# Reshaping a minibinder against a bacterial DUF1801 protein

Let's start with the surface our binder covers. The target is a bacterial DUF1801 domain-containing protein, and the site is a patch of strands and loops, with exposed tyrosines and several lysines and arginines. The binder is a 93-residue miniprotein that lays two helices across it.

The target sequence is: MTVDEYIVASPDVARPILRRIREMAVVLCPDAHETISYKMPALRQGRVFLYYAGFKHHIGIYPPVKAPAELVEALKPHRGPKGNLQFRYADGIPYDLVERVILSLHTEYASGAASAGAESRQ

The starting binder is: SDEEEEEEIDELIVQLMWVAEEIEDLVDEEDRERIEELFDKAIDRIFEEAGDDIEELIVKLAKLVKMMLFMREELKEGFDVEEVIERFEKEPE

Structure prediction before any mutation:
């Protein structure tokens, strides 16, 4: 299964959202490679640092975000008990927040992720 | 309720990821890729077996969490990585 095949098979509401998240992640993380892991789209740079899935009612993004504290605070309306991120379609997808999540996960988990923090600074 | 079941799946995925991270930290880098492939294969099988049955998916993912927790404990006790992997593959349910 490819990322394209996953997106085509996803719920109608999810498809354009998944395409946008995919495009965002690839642009933000140009040294990463797309793969399928946990039966969902993922990005690897040394190790897998981002997983995202389209469910019937929400987008799931994994793994949980640990830092920075202000991002964790901003994510609280979208976090379940285990830190699992759920972005409900009915609420609208906060793409600026998703971008911050992608960058945070890349910094935390990706091999050779330099401090490309120029994008995360004002 | 589909939403509650989707939330439970999200939580199980996070649990799997936490345990997988712990296991990967217990093994050498050369074994890490094999361990990742082992878990991806187990997860693929679970999704194939459950199909559209979300309740069965939840049950099978929860069982996988238990199997991975057992693997983690064996590795902490110093069991040989090859033997631990072989035991995990023998009990894919």
């Amino acid at each position: 299964m490819t990322v394209d095949e996953y997106i085509v098979a996803s719920p109608d509401v999810a498809r354009p959202i998944l395409r946008r998240i995919r495009e965002m992640a690839v642009v933000l993380c140009p040294d990463a490679h797309e793969t399928i892991s946990y039966k969902m789209p993922a990005l690897r740079q040394g190790r897998v640092f981002l997983y995202y899935a389209g469910f019937k009612h929400h987008i799931g993004i994994y793994p949980p975000v640990k830092a920075p504290a202000e991002l964790v605070e901003a994510l609280k309306p979208h976090r379940g008990p285990k830190g699992n991120l759920q972005f409900r379609y009915a609420d609208g997808i906060p793409y600026d927040l998703v971008e911050r999540v992608i960058l945070s996960l890349h910094t935390e988990y990706a091999s050779g992720a330099a401090s490309a923090g120029a994008e995360s600074r004002q | 309720s589909d939403e509650e079941e989707e939330e439970e799946i999200d939580e199980l995925i996070v649990q799997l990821m936490w345990v997988a991270e712990e296991i990967e930290d217990l093994v050498d880098e050369e074994d890490r890729e094999r361990i990742e492939e082992l878990f991806d294969k187990a997860i693929d099988r679970i999704f194939e077996e459950a199909g559209d049955d979300i309740e069965e998916l939840i049950v099978k993912l929860a069982k996988l969490v238990k199997m991975m927790l057992f693997m983690r404990e064996e590795l902490k006790e110093g069991f040989d990585v090859e033997e631990v992997i072989e035991r995990f593959e023998k009990e894919p349910e």

Every structure and binding effect here is computed, and nothing has been measured.

At the outset, the binder's first helix runs past target F55, H58, Y62 and Q86, while its second meets target Y38, K39 and R44. Each variant makes several swaps in the best design so far, which I'll call the baseline. Because the swaps arrive together, the part played by any one of them is an inference.

Variant 1. We swap D to S at position 10, E to D at position 21 and D to E at position 44, and the design is predicted to bind worse. On the first helix, binder D10 hydrogen-bonds to target H58, Y62 and Q86. Serine keeps the bond to Y62 and adds one to N84, but lets go of H58 and Q86. That loss may outweigh the new salt bridge from binder D21 to target R47. Position 44 only grazes the target either way. We keep the starting design.

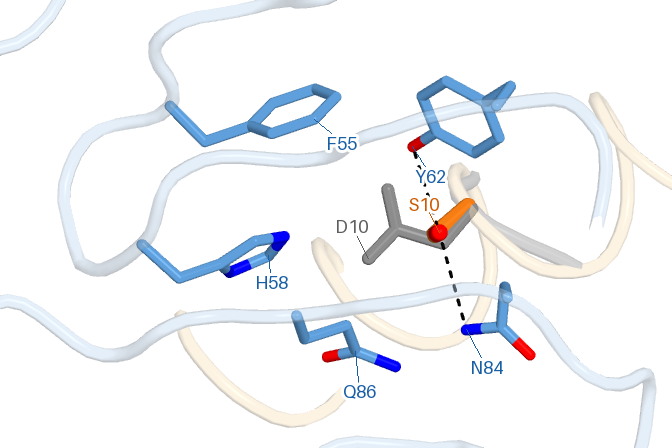
D to S at position 10 beside target H58, Y62, N84 and Q86, with the old side chain gray, the new one orange and target residues blue. Each close-up shows one of several predicted models, with close polar atoms joined by dashes; the text counts only contacts that most of the models share.

Variant 2. Changing E to N at position 3, E to Y at position 6 and I to W at position 13 is expected to hurt badly. Binder position 3 trades a salt bridge with target R88 for a hydrogen bond to K56, and binder Y6 loses the glutamate's hydrogen bonds to target K56, H57 and H58. The tryptophan leaves target Y62 for Y38 and F55, and the whole binder shifts, perhaps to accommodate two bulky rings on its first helix. None of this is kept.

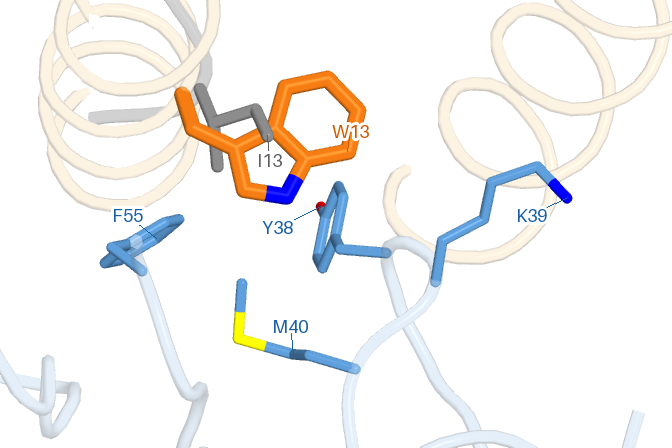
I to W at position 13 near target Y38, M40 and F55, with the old binder laid onto the new pose.

Variant 3. With D to E at position 10, I to Y at position 43 and D to V at position 44, the design is predicted to bind better. Binder E10 keeps the hydrogen bonds to target H58, Y62 and Q86, adds one to N84 and lies against F55. Its extra carbon plausibly helps the carboxylate reach this polar cluster. On the second helix, binder Y43 covers target K39 as well as Y38, while V44 stays peripheral. This becomes the baseline.

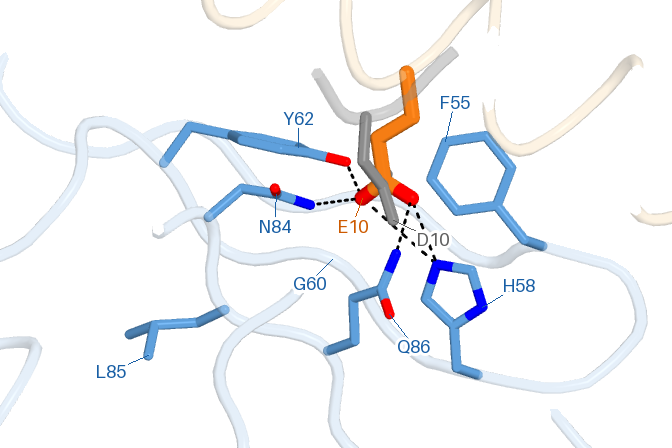
D to E at position 10 among target F55, H58, Y62, N84 and Q86.

Variant 4. Here we swap E to V at position 11, D to Y at position 40 and V to K at position 44, and predicted binding is far worse. Binder V11 still touches target K82 but no longer P81, and binder K44 finds no stable partner. On the second helix, binder D40 hydrogen-bonds to the backbone of target Y38, which the new tyrosine merely brushes. A small acceptor probably suits that exposed backbone better than a ring. The baseline stands.

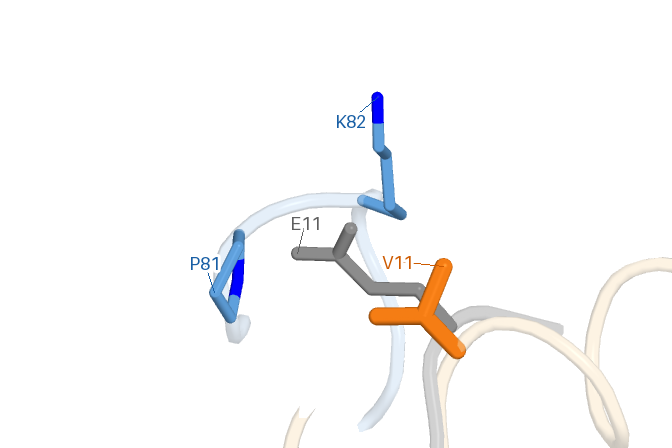
E to V at position 11 next to target P81 and K82.

Variant 5. Swapping V to I at position 14, E to M at position 24 and F to M at position 47 is expected to hurt a great deal. Binder I14 stays against target Y62 and N84 but loses K82. Binder M24 rests on target R47 without the glutamate's salt bridge, and binder M47 still meets target K39, though with no flat ring to offer. Nearby, binder E21 turns from target K66 and Y109 toward R47. No single cause stands out, and we discard all three swaps.

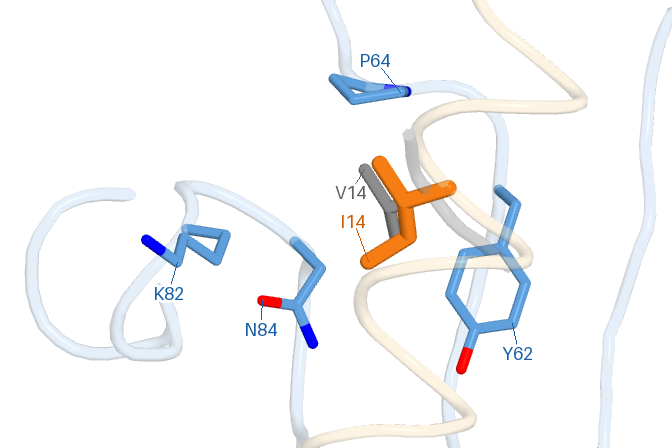
V to I at position 14 with target Y62, P64, K82 and N84.

Variant 6. Now take E to D at position 6, V to I at position 14 and D to N at position 25, a set predicted to bind worse. The shorter binder D6 loses a hydrogen bond to the backbone of target K56, and neutral N25 gives up a salt bridge to target R47. Once again binder I14 loses target K82 and binder E11 loses target P81, suggesting that isoleucine fits poorly beside that loop. The baseline is unchanged.

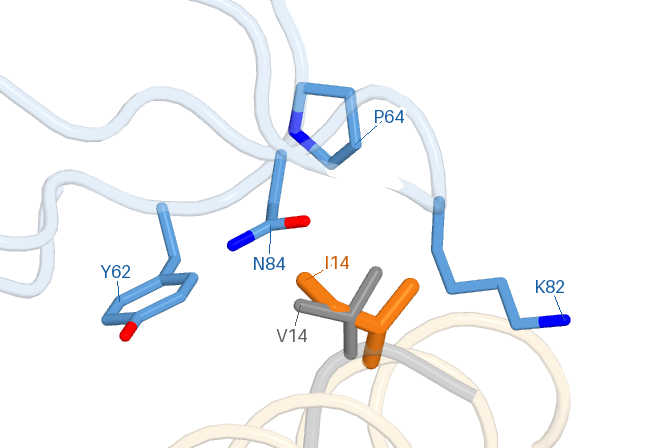
Target Y62, P64, K82 and N84 around the swap of V to I at position 14.

Variant 7. The swaps are E to Y at position 7, L to I at position 16 and F to L at position 47, and together they are expected to hurt. Binder E7 touches target P81 and hydrogen-bonds to Q86, whereas tyrosine simply leans on Q86. Binder positions 16 and 47 keep their respective partners, target Y38 and K39. The missing hydrogen bond is the most visible explanation, although losing the ring at 47 could contribute. We carry nothing forward.

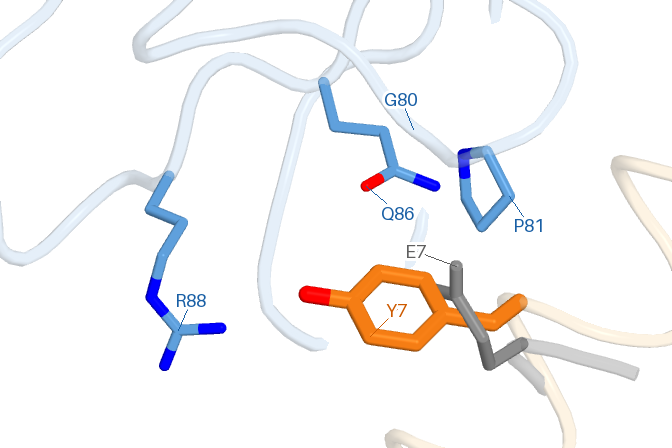
E to Y at position 7 near target P81, Q86 and R88.

Variant 8. A design with E to F at position 7, E to L at position 21, F to L at position 39 and D to Y at position 40 is predicted to bind far worse. It cannot be placed reliably on the target, so we can only consider what is removed. In the baseline, binder E7 hydrogen-bonds to target Q86, binder E21 engages target K66 and Y109, and binder F39 and D40 hold target Y38. Replacing three interacting acids with largely hydrophobic groups probably strips away too many polar anchors. The baseline holds.

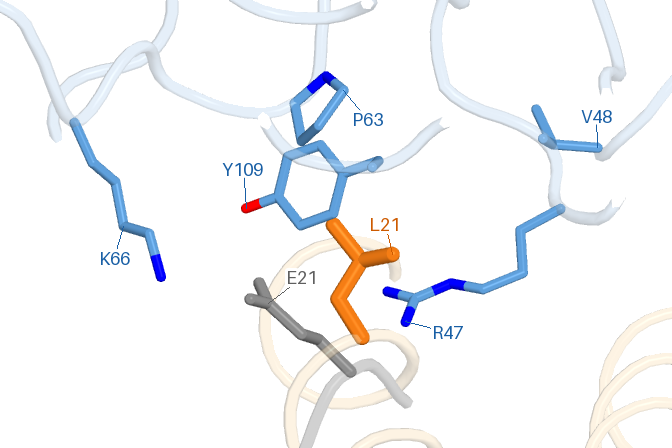
E to L at position 21 with target R47, K66 and Y109.

Variant 9. We swap V to T at position 14, M to I at position 17 and V to I at position 27, which is expected to help. Binder T14, about valine's size but more polar, trades target Y62 for P64 while keeping K82 and N84. Binder I17 stays among target Y38, Y51 and Y62, exchanging M40 for P63, so a compact hydrophobic group seems to suit this aromatic hollow. Binder I27, in a loop, makes no lasting contact. Elsewhere, binder E21 gains bonds to target R47, while binder E3 and E6 lose contacts. We adopt this as the baseline.

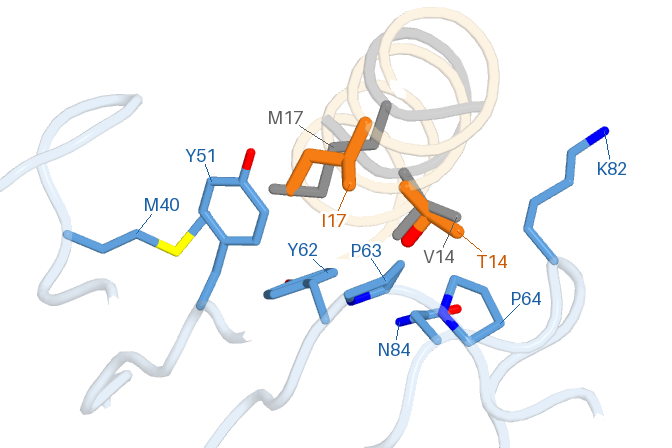
M to I at position 17 and V to T at position 14 against target Y51, Y62, P63, P64 and K82.

Variant 10. Combine E to D at position 7, L to P at position 16, E to Q at position 24 and R to S at position 32, and the prediction is much worse binding. No trustworthy arrangement of the complex emerges. Binder L16 normally rests on target Y38 from within the first helix, where proline, lacking a backbone amide hydrogen, is likely to be disruptive. The other swaps put contacts with target Q86 and R47 at risk. We stay with the baseline.

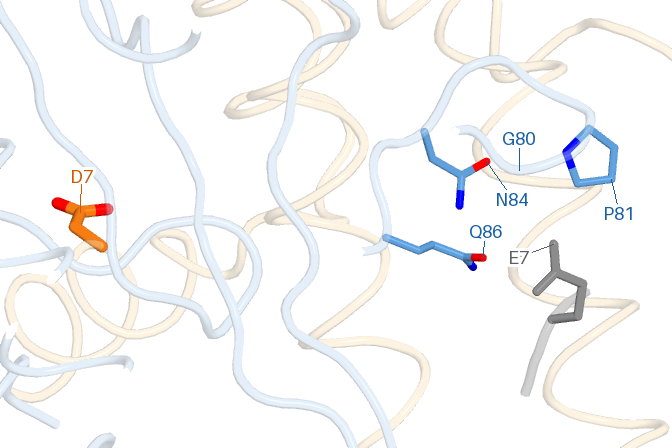
E to D at position 7 near target P81 and Q86, with the variant laid onto the earlier design's pose.

Variant 11. Swapping E to I at position 10, L to V at position 16, I to E at position 17 and E to W at position 36 is expected to hurt severely. The binder's placement is uncertain, but the old contacts suggest reasons. Isoleucine's side chain cannot hydrogen-bond to target H58, Y62 and Q86, and binder E17 would put a charge into the aromatic hollow. Binder W36, on the second helix, cannot keep the salt bridge to target R44. These swaps are dropped.

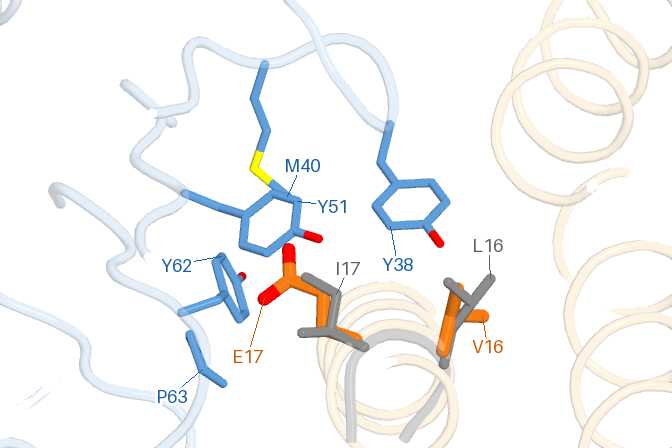
I to E at position 17 and L to V at position 16 by target Y38, Y51 and Y62, with the variant laid onto the earlier design's pose.

Variant 12. With E to D at position 24, E to D at position 36 and F to W at position 47, predicted binding is about the same. Binder D24 and D36 keep their salt bridges to target R47 and R44 respectively, despite losing some packing and a hydrogen bond to the backbone of target V48. Binder W47 lies on target K39 as phenylalanine does. Preserving charge and aromatic character may be enough here. The baseline stays.

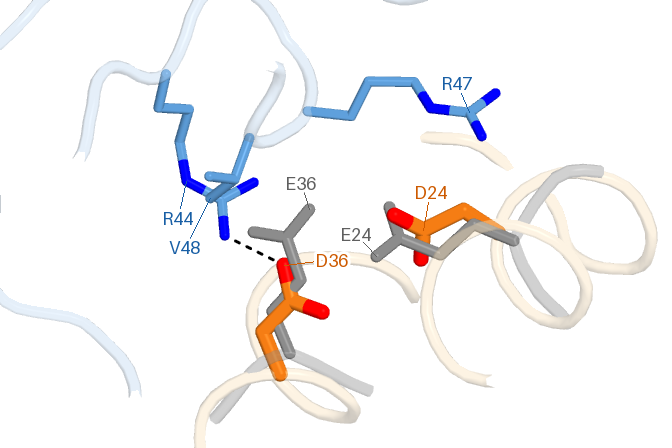
E to D at positions 36 and 24 facing target R44, R47 and V48.

Variant 13. This time we swap E to Q at position 7, Q to E at position 15, L to I at position 16 and A to Q at position 20, and the design is predicted to bind better. On the first helix, binder A20 hardly reaches target Y38, but glutamine packs against it and hydrogen-bonds to both Y38 and Y51. Binder E15 turns a glancing contact with target K82 into a salt bridge. Binder Q7 and I16 retain target Q86 and Y38, so the new polar bonds are the likelier source of the gain. All four swaps enter the baseline.

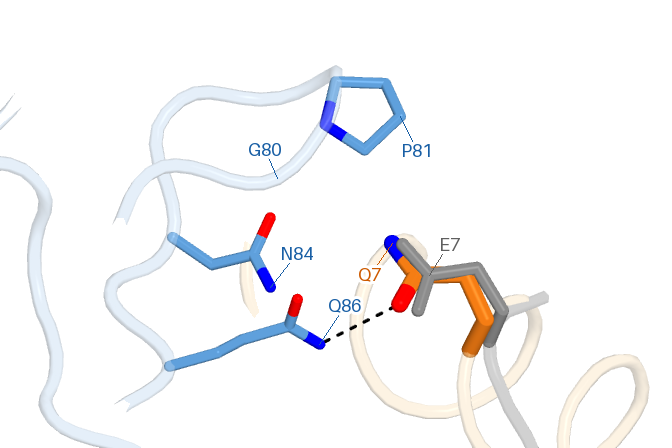
E to Q at position 7 beside target P81, N84 and Q86.

Variant 14. Changing Q to T at position 7, I to F at position 17 and W to L at position 18 is expected to hurt greatly. Binder T7 appears too short for target Q86, and binder L18 keeps target P64 but loses K66. Binder F17 still meets the three tyrosines but loses target P63. Its ring may crowd the hollow, since binder T14, E15 and Q20 all lose some packing too. We retain the baseline.

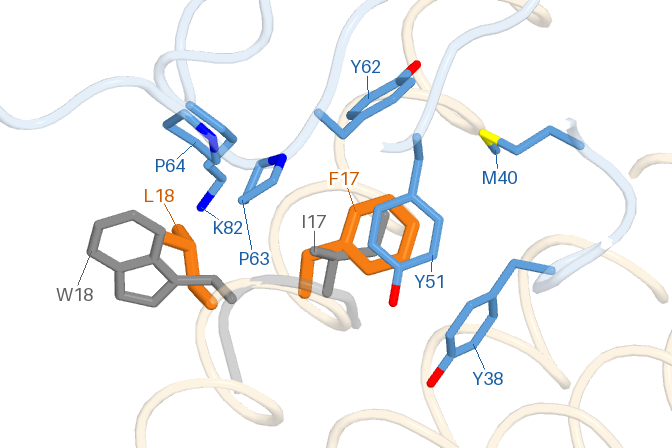
I to F at position 17 and W to L at position 18 with target Y38, Y51, Y62, P63 and P64.

Variant 15. We try D to L at position 2, E to L at position 24, R to Y at position 32 and Y to W at position 43, and the result is predicted to bind worse. Position 2 stays clear of the target. Binder Y32 removes a positive charge near target R47, but binder L24 forfeits a salt bridge to that same arginine. Binder W43 gains a hydrogen bond to the backbone of target Y38, while binder E10 loses its packing on target H58 and its bond to Y62. The losses apparently dominate, and the baseline remains.

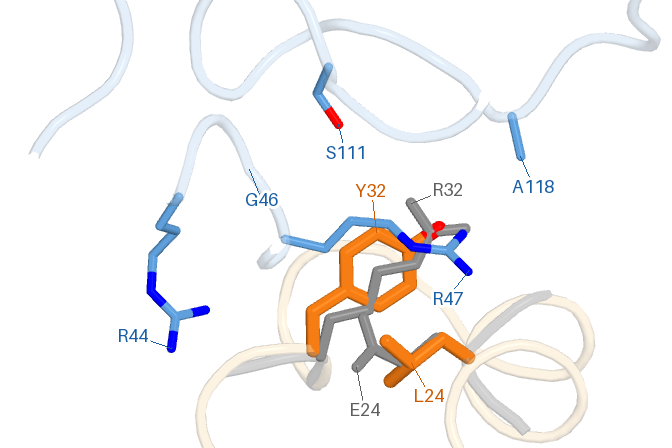
R to Y at position 32 and E to L at position 24 around target R44, R47 and S111.

Variant 16. Together, E to M at position 21, E to R at position 24 and Y to L at position 43 are expected to hurt sharply. Binder M21 lies against target P63 and Y109 but drops both bonds to R47. Binder R24 then brings a positive charge to that arginine in place of a salt bridge, a plausible source of repulsion. Binder L43 keeps the tyrosine's partners, although binder Q20 loses its hydrogen bond to target Y38. We set this variant aside.

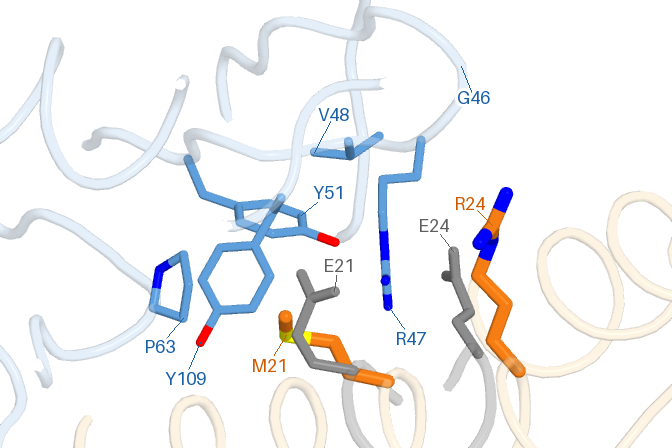
E to M at position 21 and E to R at position 24 near target R47, P63 and Y109.

Variant 17. Swapping E to Q at position 21, E to M at position 24, E to D at position 33 and F to L at position 39 leaves predicted binding essentially unchanged. Binder positions 21 and 24 lose their salt bridges to target R47, yet the glutamine hydrogen-bonds to that arginine and to the backbone of target V48. Binder D33 gains a salt bridge to target R44, and binder L39 stays on target Y38. The new polar contacts may offset the lost ones. We keep the baseline.

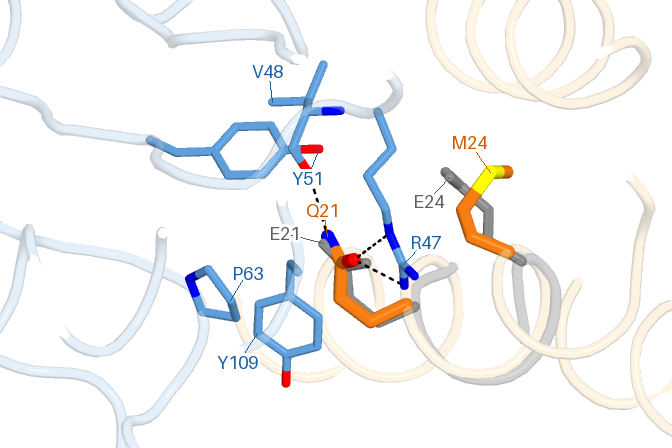
E to Q at position 21 and E to M at position 24 with target R47, V48 and Y109.

The best design overall is variant 13, which also carries the swaps from variants 3 and 9. Its interface is modelled with confidence, and it is predicted to bind far better than the start.

Its sequence is: SDEEEEQEIEELITEIIWVQEEIEDLIDEEDRERIEELFDKAYVRIFEEAGDDIEELIVKLAKLVKMMLFMREELKEGFDVEEVIERFEKEPE

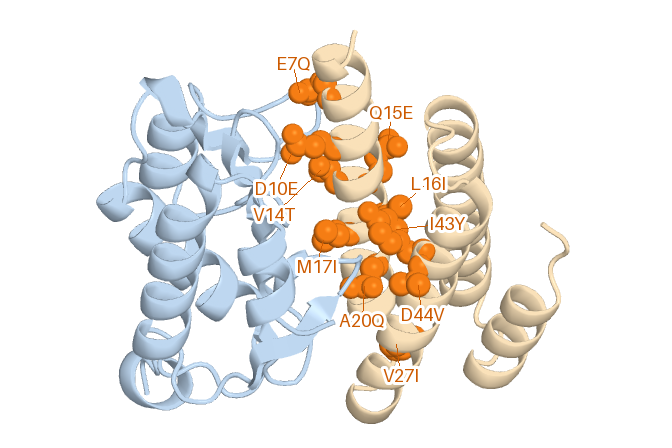
The whole final complex, with the target pale blue, the binder pale orange and side chains that differ from the start as orange spheres.

So what does this target want? On the binder's first helix, the predictions favor a compact hydrophobic residue, I17, among target Y38, Y51 and Y62, with small T14 and broad W18 alongside. Around them they favor polar side chains long enough to reach their partners: binder E10 for target H58, Y62 and Q86, binder Q7 or E7 for target Q86, binder E15 for target K82, and binder Q20 for target Y38 and Y51. Position 21 seems to want glutamate or glutamine facing target R47.

On the second helix, they favor an acid at 36 for target R44, aspartate at 40 for the backbone of target Y38, and tyrosine at 43 with an aromatic ring at 47 over target K39. With the caution that no swap is tested alone, they argue against proline within the first helix, extra bulk at 13 or 14, a charge or ring at 17, rings in place of the hydrogen-bonding residues at 6, 7 and 40, and added positive charge beside target R47.